# Binding along the edge of a TsaE sheet

A phenylalanine sits in a loop just ahead of an accessible β-strand, with a helix bearing valine, methionine and glutamate alongside. This site belongs to the target, the tRNA threonylcarbamoyladenosine biosynthesis protein TsaE from candidate phyla bacteria.

Target sequence: MTSVKNEIDMKALGERIGQTLRGGEVIELVGDVGAGKTTLVKGIGVGLGVGDDIQSPSFTISRIYDGRDGLQLHHYDFYRLSDAGVMSFELAESVGSGNGVTVVEWADTVRGILPADCVRISIQYTPQGDGRIVTVDAQGTDSHIAEVVV

Starting minibinder, 88 residues: PPPMTRRQAADVIEFIESQGREVGREFLARHGVRLRIEASNEDGKVLVKAFFTSPDGRRQSFSVLIPNMEALPDKFRKMIAEIRRAAQ

The two are predicted to dock like this:
């Protein structure tokens, strides 16, 4: 767990996480609207060497970007989708990709597709509301991500 | 609103893919971006995927769900706008 003071620090944390990624990681982001999930993803993209501007997938369901070393960022957001099952095959393909790093926001309806031991990153407001608390639950081969968030 | 009938979805798919080819020719000529659009009927909803290859070879893509005929105009407009933004 670590405290994050502002948007710049959230993006820097994302960059540190992104620099550790090797392909095949599946990351669920948990947090309320405006908690900083997309800012963290932008940082992850920088650490993955994504050259394109990373946008919230607001009206879209998913976005996929090429990064460094043949890696890809696969970014999903199910916030606006009443039936996420239509994306089952695409999400499963992303999760099974050895060169893909899959990041999912609002995963409640698709949790059955995600690995049971996937990385979960939670972003919560501090009690004062002036910052964020970032918590990482990562196991086994993904412990490298948790080591960055201390 | 109810999901699309099979005929409605087929018509929407043909429209979207035709527009994708037209926009794709424009973007290749103006920006050097290769654009491919695929659409499919997912139980009365149309799933659209747009794939881009930048002049430097980097790839990106996005997916949009059009759940019914009422949503089509707004979703299509936003999709075209996003395609134009991503090509820059």
């Amino acid at each position: 767990m670590t405290s994050v003071k502002n948007e710049i620090d959230m993006k820097a944390l994302g960059e540190r996480i992104g620099q550790t990624l090797r392909g095949g990681e599946v990351i669920e982001l948990v947090g309320d609207v405006g908690a900083g999930k997309t800012t963290l993803v932008k940082g992850i993209g920088v650490g993955l060497g994504v050259g394109d501007d990373i946008q919230s997938p607001s009206f879209t369901i998913s976005r996929i970007y090429d990064g460094r070393d043949g890696l890809q960022l696969h970014h999903y957001d199910f916030y606006r989708l009443s039936d996420a099952g239509v994306m089952s095959f695409e999400l499963a393909e992303s999760v099974g990709s050895g060169n893909g790093v899959t990041v999912v926001e609002w995963a409640d309806t698709v949790r059955g597709i995600l690995p049971a031991d996937c990385v979960r990153i939670s972003i919560q407001y501090t009690p004062q509301g002036d910052g964020r608390i970032v918590t990482v639950d990562a196991q086994g081969t993904d412990s490298h991500i948790a080591e960055v968030v201390v | 609103p109810p999901p699309m009938t099979r005929r409605q979805a087929a018509d929407v798919i043909e429209f979207i893919e035709s527009q994708g080819r037209e926009v794709g020719r424009e973007f290749l000529a103006r920006h050097g971006v290769r654009l491919r659009i695929e659409a499919s009927n997912e139980d009365g909803k149309v799933l659209v995927k747009a794939f881009f290859t930048s002049p430097d070879g980097r790839r990106q893509s996005f997916s949009v769900l059009i759940p019914n005929m009422e949503a089509l105009p707004d979703k299509f407009r936003k999709m075209i706008a996003e395609i134009r933004r991503a090509a820059q």

All structures and binding outcomes here are computed, not measured.

The binder's third strand pairs with the target strand running from Ile61 to Asp66. Its second strand faces target Asp83, Met87 and Glu90, and its second helix meets that phenylalanine, target Phe59. Each variant is made from the best design so far, called the reference, and compared with it. Mutations always refer to the binder.

## The paired strand and its charged flanks

Does binding survive R59K and F62S, both in the third strand, intact?

Prediction: No, modelled binding weakens greatly. In the reference, binder Arg59 holds target Asp66 through backbone hydrogen bonds and a salt bridge, while binder Phe62 rests against target Thr60 and Arg63. Lysine keeps the charge with fewer hydrogen-bond donors, and serine gives up the ring. Either could matter, but the variant cannot be placed reliably on the target.

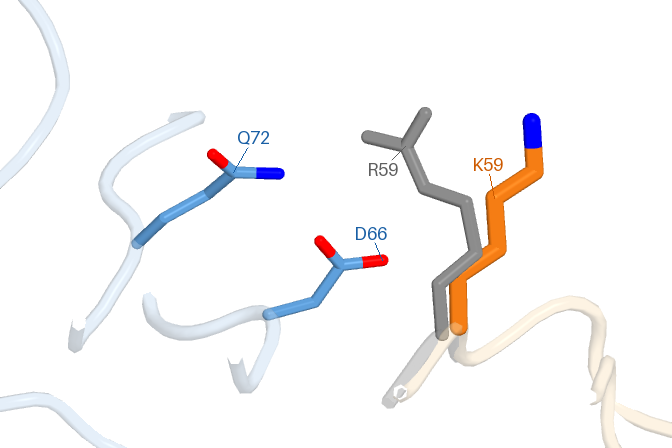
R59K beside target Asp66 and Gln72, with the old side chain gray, the new one orange and target residues blue. These views use one predicted model apiece and draw its polar contacts as dashes; the discussion ignores those that don't recur across predictions.

Where does K45G, in the second strand, stand relative to the reference?

Prediction: Behind it. Binder Lys45 forms a salt bridge with target Asp83, whereas glycine makes no lasting contact. The missing charge pair is a likely cause, and glycine's flexibility may also loosen the strand.

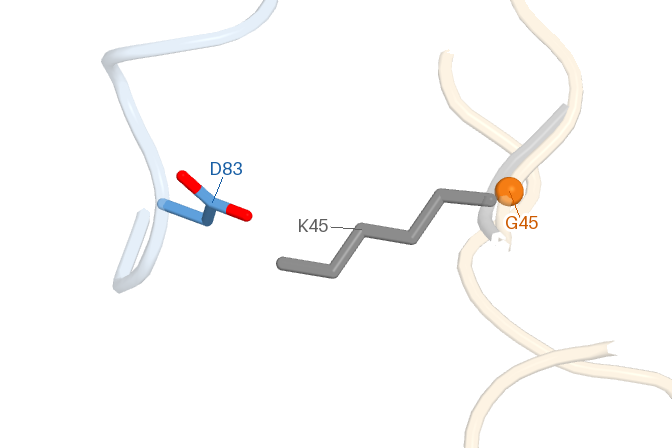
K45G with target Asp83.

Consider R58D in the third strand with R85L in the second helix. Do they raise, lower or preserve binding?

Prediction: They lower expected binding sharply. Binder Arg58 only grazes target Gly51 and Asp66, and binder Arg85 lies against target Gln55, near the like charge of target Arg63. Aspartate might be repelled by target Asp66, but with no dependable model of this complex the cause stays open.

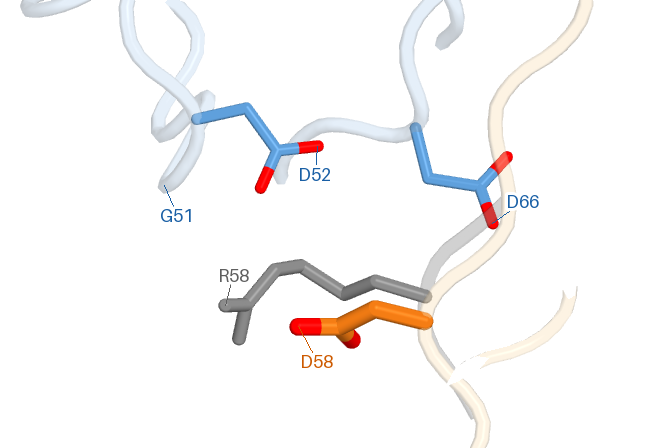
R58D with target Gly51, Asp52 and Asp66.

What happens to affinity when S63T is introduced midway along the third strand?

Prediction: Computed affinity rises, and this variant becomes the reference. Like serine, threonine pairs its backbone with target Ile61 and Ser62 and makes a further hydrogen bond to Ser62. It also touches target Met87. The added methyl probably supplies nonpolar contact, and side chains branched at the β-carbon generally suit strands.

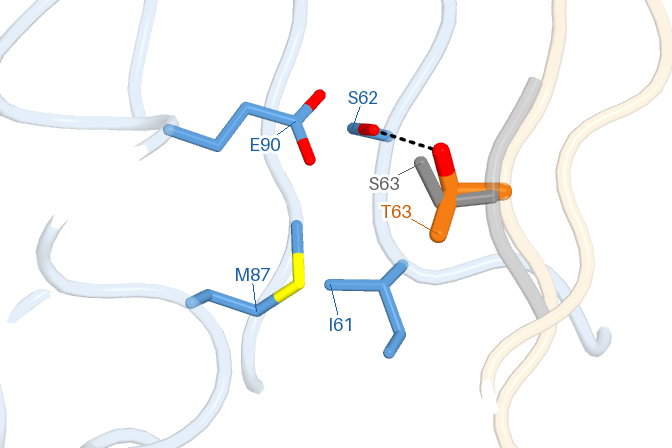
S63T among target Ile61, Ser62, Met87 and Glu90.

True or false: I37V in the first strand with S54K in the second would cost the binder some binding.

Prediction: False; predicted binding improves, and both mutations carry forward. Binder Lys54 forms a salt bridge with target Asp52 where serine had no stable partner, while neither side chain at binder position 37 engages the target. The new charge pair is a plausible explanation, though neither mutation is tested alone.

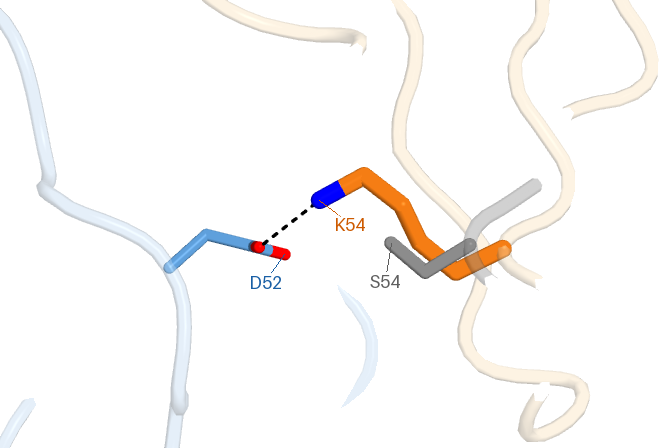
S54K with target Asp52.

## The sheet against the target helix, and the Phe59 loop

Does binding come through T63L and L65Y, both in the third strand, unharmed?

Prediction: No, it is expected to weaken greatly. Binder Leu63 keeps the backbone pairing but loses the extra hydrogen bond to target Ser62 and trades target Met87 for Glu90. Binder Tyr65 retains leucine's contacts with target Ile61 and Val86 and adds Leu81. More contact need not mean a better fit: the larger side chains may crowd this face.

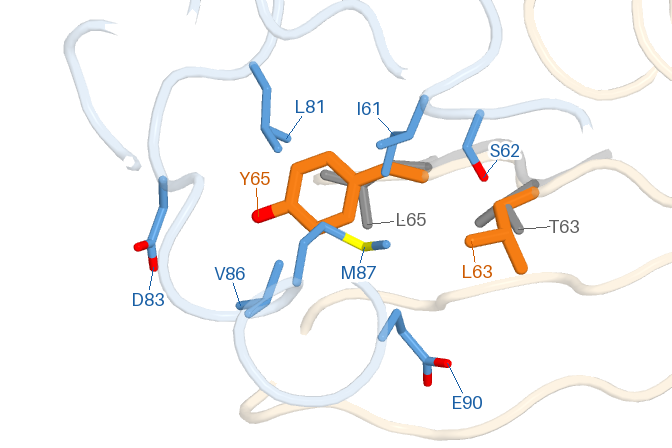
T63L and L65Y with target Ile61, Ser62, Leu81, Val86, Met87 and Glu90.

Where does the variant with K45R and T63I stand against the reference?

Prediction: About level, so the reference stays. Binder Arg45 preserves the salt bridge to target Asp83 and touches Val86. Binder Ile63 loses the extra hydrogen bond to target Ser62 but keeps Met87 and reaches Glu90. Isoleucine shares threonine's β-branching, which may explain the tolerance, although the two mutations could also offset each other.

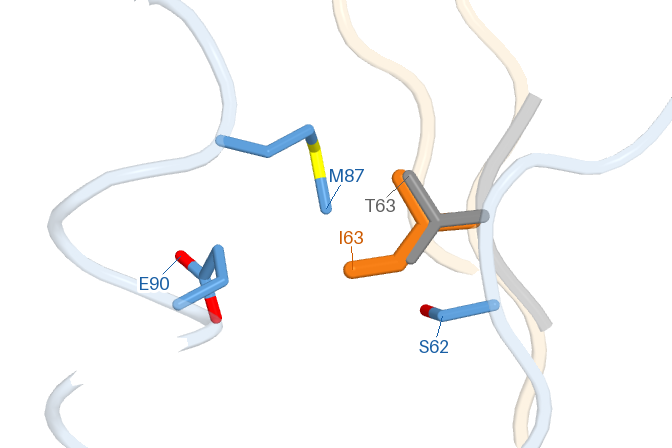
T63I with target Ser62, Met87 and Glu90.

Consider K45R again, now with K75L in the second helix. Is binding raised, lowered or preserved?

Prediction: Modelled binding is raised, and both mutations enter the reference. Binder Arg45 pairs with target Asp83 as lysine does. Binder Lys75 only brushes target Phe59, whereas leucine settles against it, offering a nonpolar surface suited to an aromatic ring. That is the clearest change in contacts, but the gain belongs to the pair.

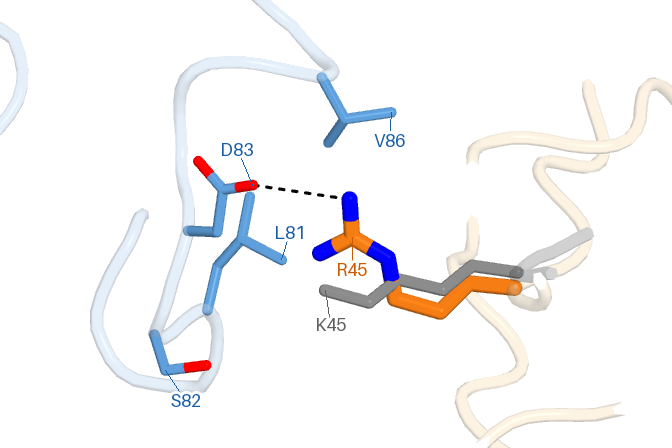
K45R with target Leu81, Ser82, Asp83 and Val86.

What happens to affinity with L47P in the second strand and K78I in the second helix?

Prediction: Computed affinity falls steeply. Binder Leu47 lies against target Met87, and proline loses that contact. Binder Ile78 still meets target Phe59, as lysine does, but binder Val64 and Glu82 both let go of that ring, and Glu82 no longer packs against target Arg63. Proline lacks the backbone NH used in sheet bonding, so a distorted strand could explain such scattered losses, though K78I may contribute.

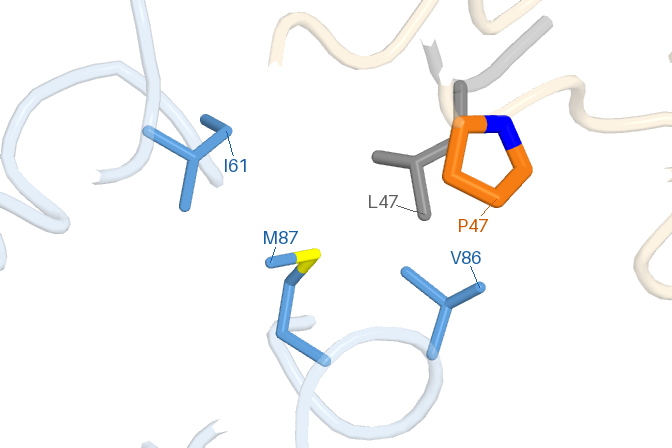
L47P with target Ile61, Val86 and Met87.

True or false: R58T with T63M, both in the third strand, would sacrifice some binding.

Prediction: True, some predicted binding is lost. Binder position 58 stays marginal, with threonine skimming target Asp52 and Asp66. Binder Met63 gives up the extra hydrogen bond to target Ser62 and touches Met87 and Glu90, just as isoleucine does, while binder Lys49 gains packing against target Glu90. Contacts alone do not explain the drop; methionine's flexible, unbranched chain or the lost positive charge might.

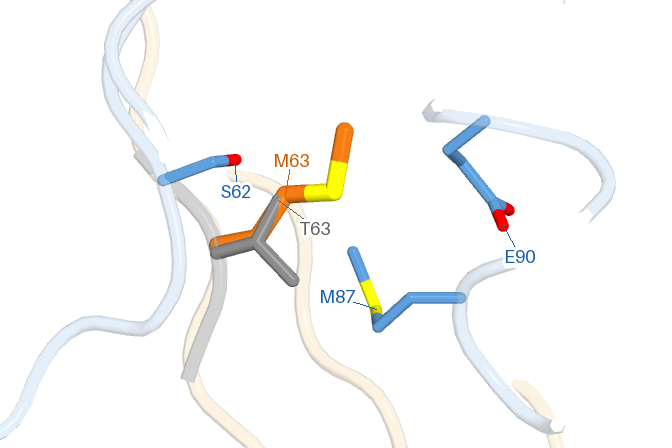
T63M with target Ser62, Met87 and Glu90.

Does binding withstand E82Y in the second helix together with Q88K at the C-terminus?

Prediction: No, modelled binding weakens. Binder Glu82 touches target Phe59 and forms a salt bridge with target Arg63. Tyrosine spreads over target Gln55, Pro57 and Phe59 but forfeits the bridge. The close approach of binder Arg85 to target Arg63 also disappears, apparently without making up the loss. Binder position 88 has no lasting contact either way, so the broken bridge is a reasonable but unproven cause.

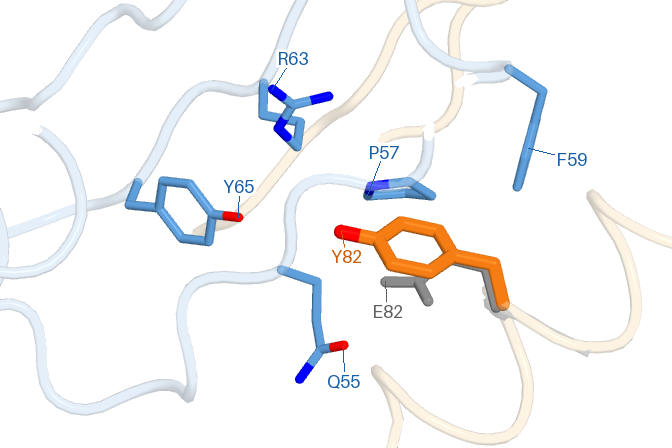
E82Y with target Gln55, Pro57, Phe59, Arg63 and Tyr65.

## Along the third strand and beyond the interface

Where do R58K and L65F, at opposite ends of the third strand, leave the binder?

Prediction: Behind the reference. Binder Lys58 engages more than arginine does, hydrogen bonding to the backbone of target Gly49 and touching Asp66. Binder Leu65 nestles among target Ile61, Leu81 and Val86; phenylalanine keeps only Leu81 and picks up Met87. The salt bridge from binder Arg45 to target Asp83 also breaks, suggesting that the ring may disturb its surroundings.

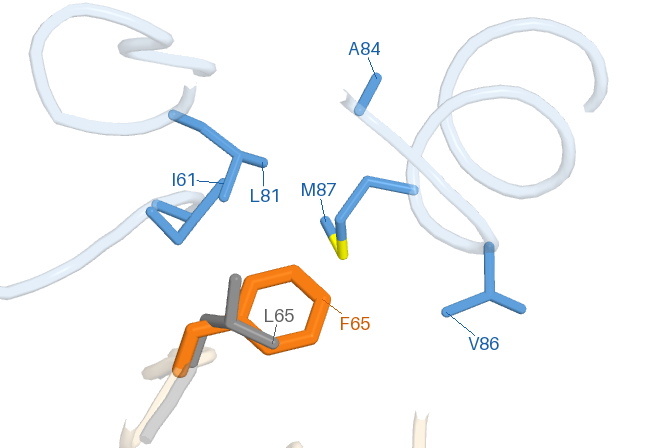
L65F with target Ile61, Leu81, Ala84, Val86 and Met87.

Consider T63I alone. Does it raise, lower or preserve binding?

Prediction: It roughly preserves expected binding, and the reference keeps threonine. Isoleucine again exchanges the extra hydrogen bond to target Ser62 for contact with Glu90 while holding Met87, and binder Lys49 also leans on target Glu90. That hydrogen bond therefore seems replaceable when the side chain remains β-branched.

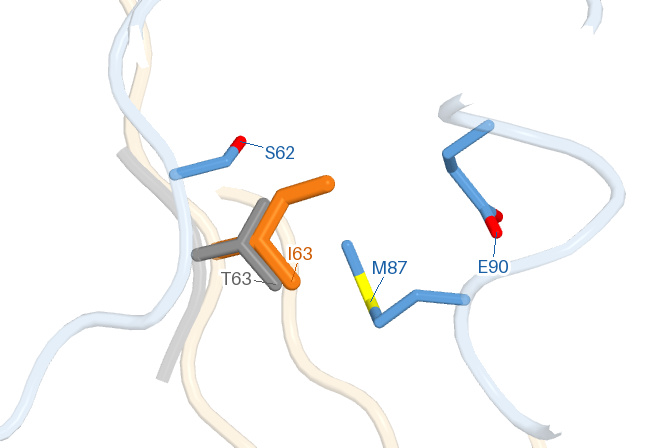
T63I beside target Ser62, Met87 and Glu90.

What happens to affinity when S61V and T63Y enter the third strand?

Prediction: Computed affinity falls a long way. Both positions keep their backbone pairing, and binder Val61 adds packing against target Ile64. Binder Tyr63 presses on target Ser62, Met87 and Glu90 without threonine's extra hydrogen bond. Its ring may be too bulky here, although a cost from valine cannot be excluded.

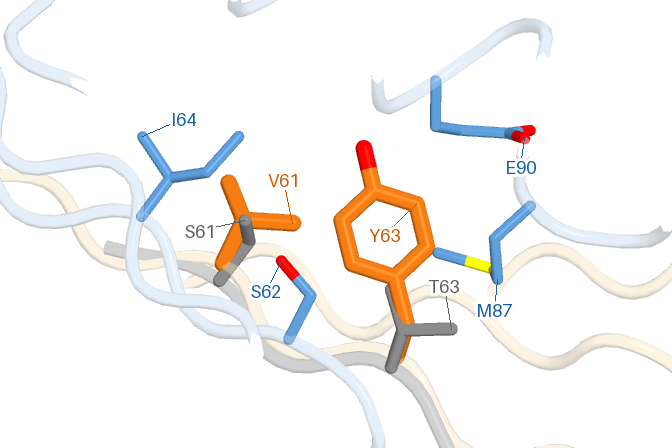
S61V and T63Y with target Ser62, Ile64, Met87 and Glu90.

True or false: R45L in the second strand with F62V in the third would cost binding.

Prediction: True, and the predicted loss is large. Binder Leu45 cannot form the salt bridge to target Asp83. Binder Val62 keeps phenylalanine's contact with target Thr60 and adds Arg63. Elsewhere, binder Gln60 gains a hydrogen bond to target Arg63, and binder Arg85 leaves target Gln55. The lost bridge echoes K45G, and removing the ring may add to the damage.

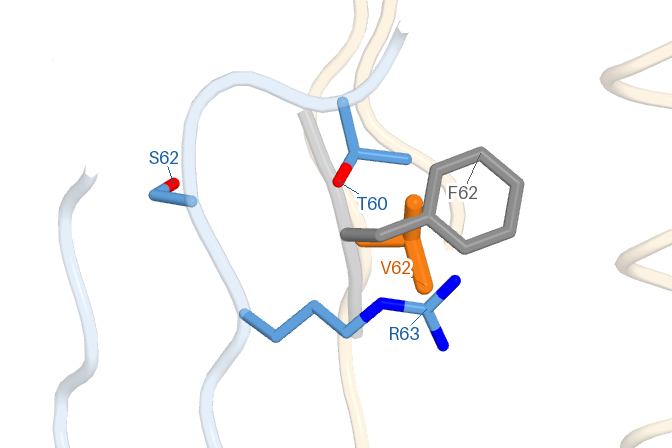
F62V with target Thr60, Ser62 and Arg63.

Does binding survive M4P in the N-terminal loop and E22K in the first helix intact?

Prediction: No, it is expected to weaken. Neither position holds a stable contact with the target before or after, so the interface offers no explanation. An effect on the binder's own fold is possible.

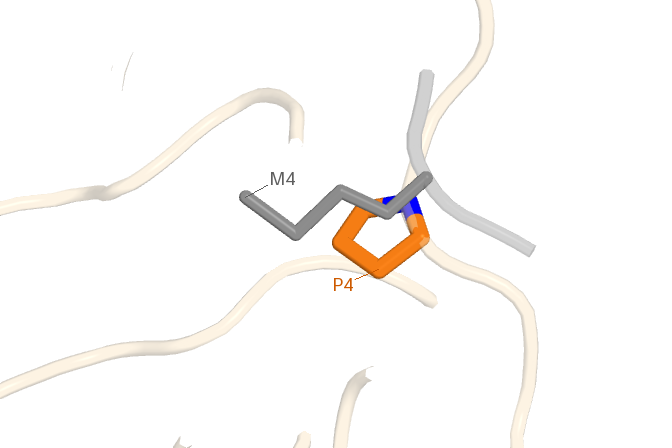
M4P, with no target residue near enough to draw.

## The whole interface

The best design carries I37V, K45R, S54K, S63T and K75L. It is predicted to bind far better than the start, with a confidently modelled interface.

Its sequence: PPPMTRRQAADVIEFIESQGREVGREFLARHGVRLRVEASNEDGRVLVKAFFTKPDGRRQSFTVLIPNMEALPDLFRKMIAEIRRAAQ

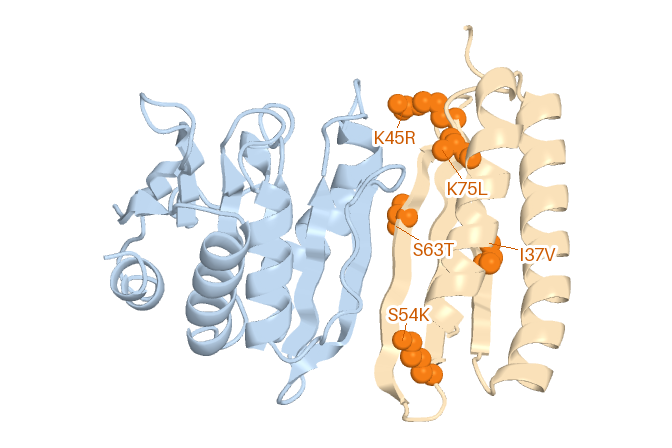
The final complex, with the target pale blue, the binder pale orange and side chains that differ from the start as orange spheres.

The predictions favor a binder that extends the target's sheet through backbone bonds from binder positions 59, 61 and 63. At 63 they prefer a β-branched threonine or isoleucine against target Met87. The best design surrounds it with leucines at 47 and 65, and meets target Phe59 with binder Val64, Leu75, Lys78 and Glu82.

Around this core they favor complementary charges: binder arginine or lysine at 45 for target Asp83, binder Lys49 for target Glu90, binder Arg59 for target Asp66, and binder Glu82 for target Arg63. Of these, only position 45 is tested alone. The bridge from binder Lys54 to target Asp52 is less certain, since it is absent from the final contacts.

The predictions disfavor removing the positive charge at binder position 45. On the weaker evidence of paired mutations, they also argue against leucine, methionine or tyrosine at 63, aromatic rings at 65, proline at 47, and replacing binder Arg58, Phe62 or Glu82.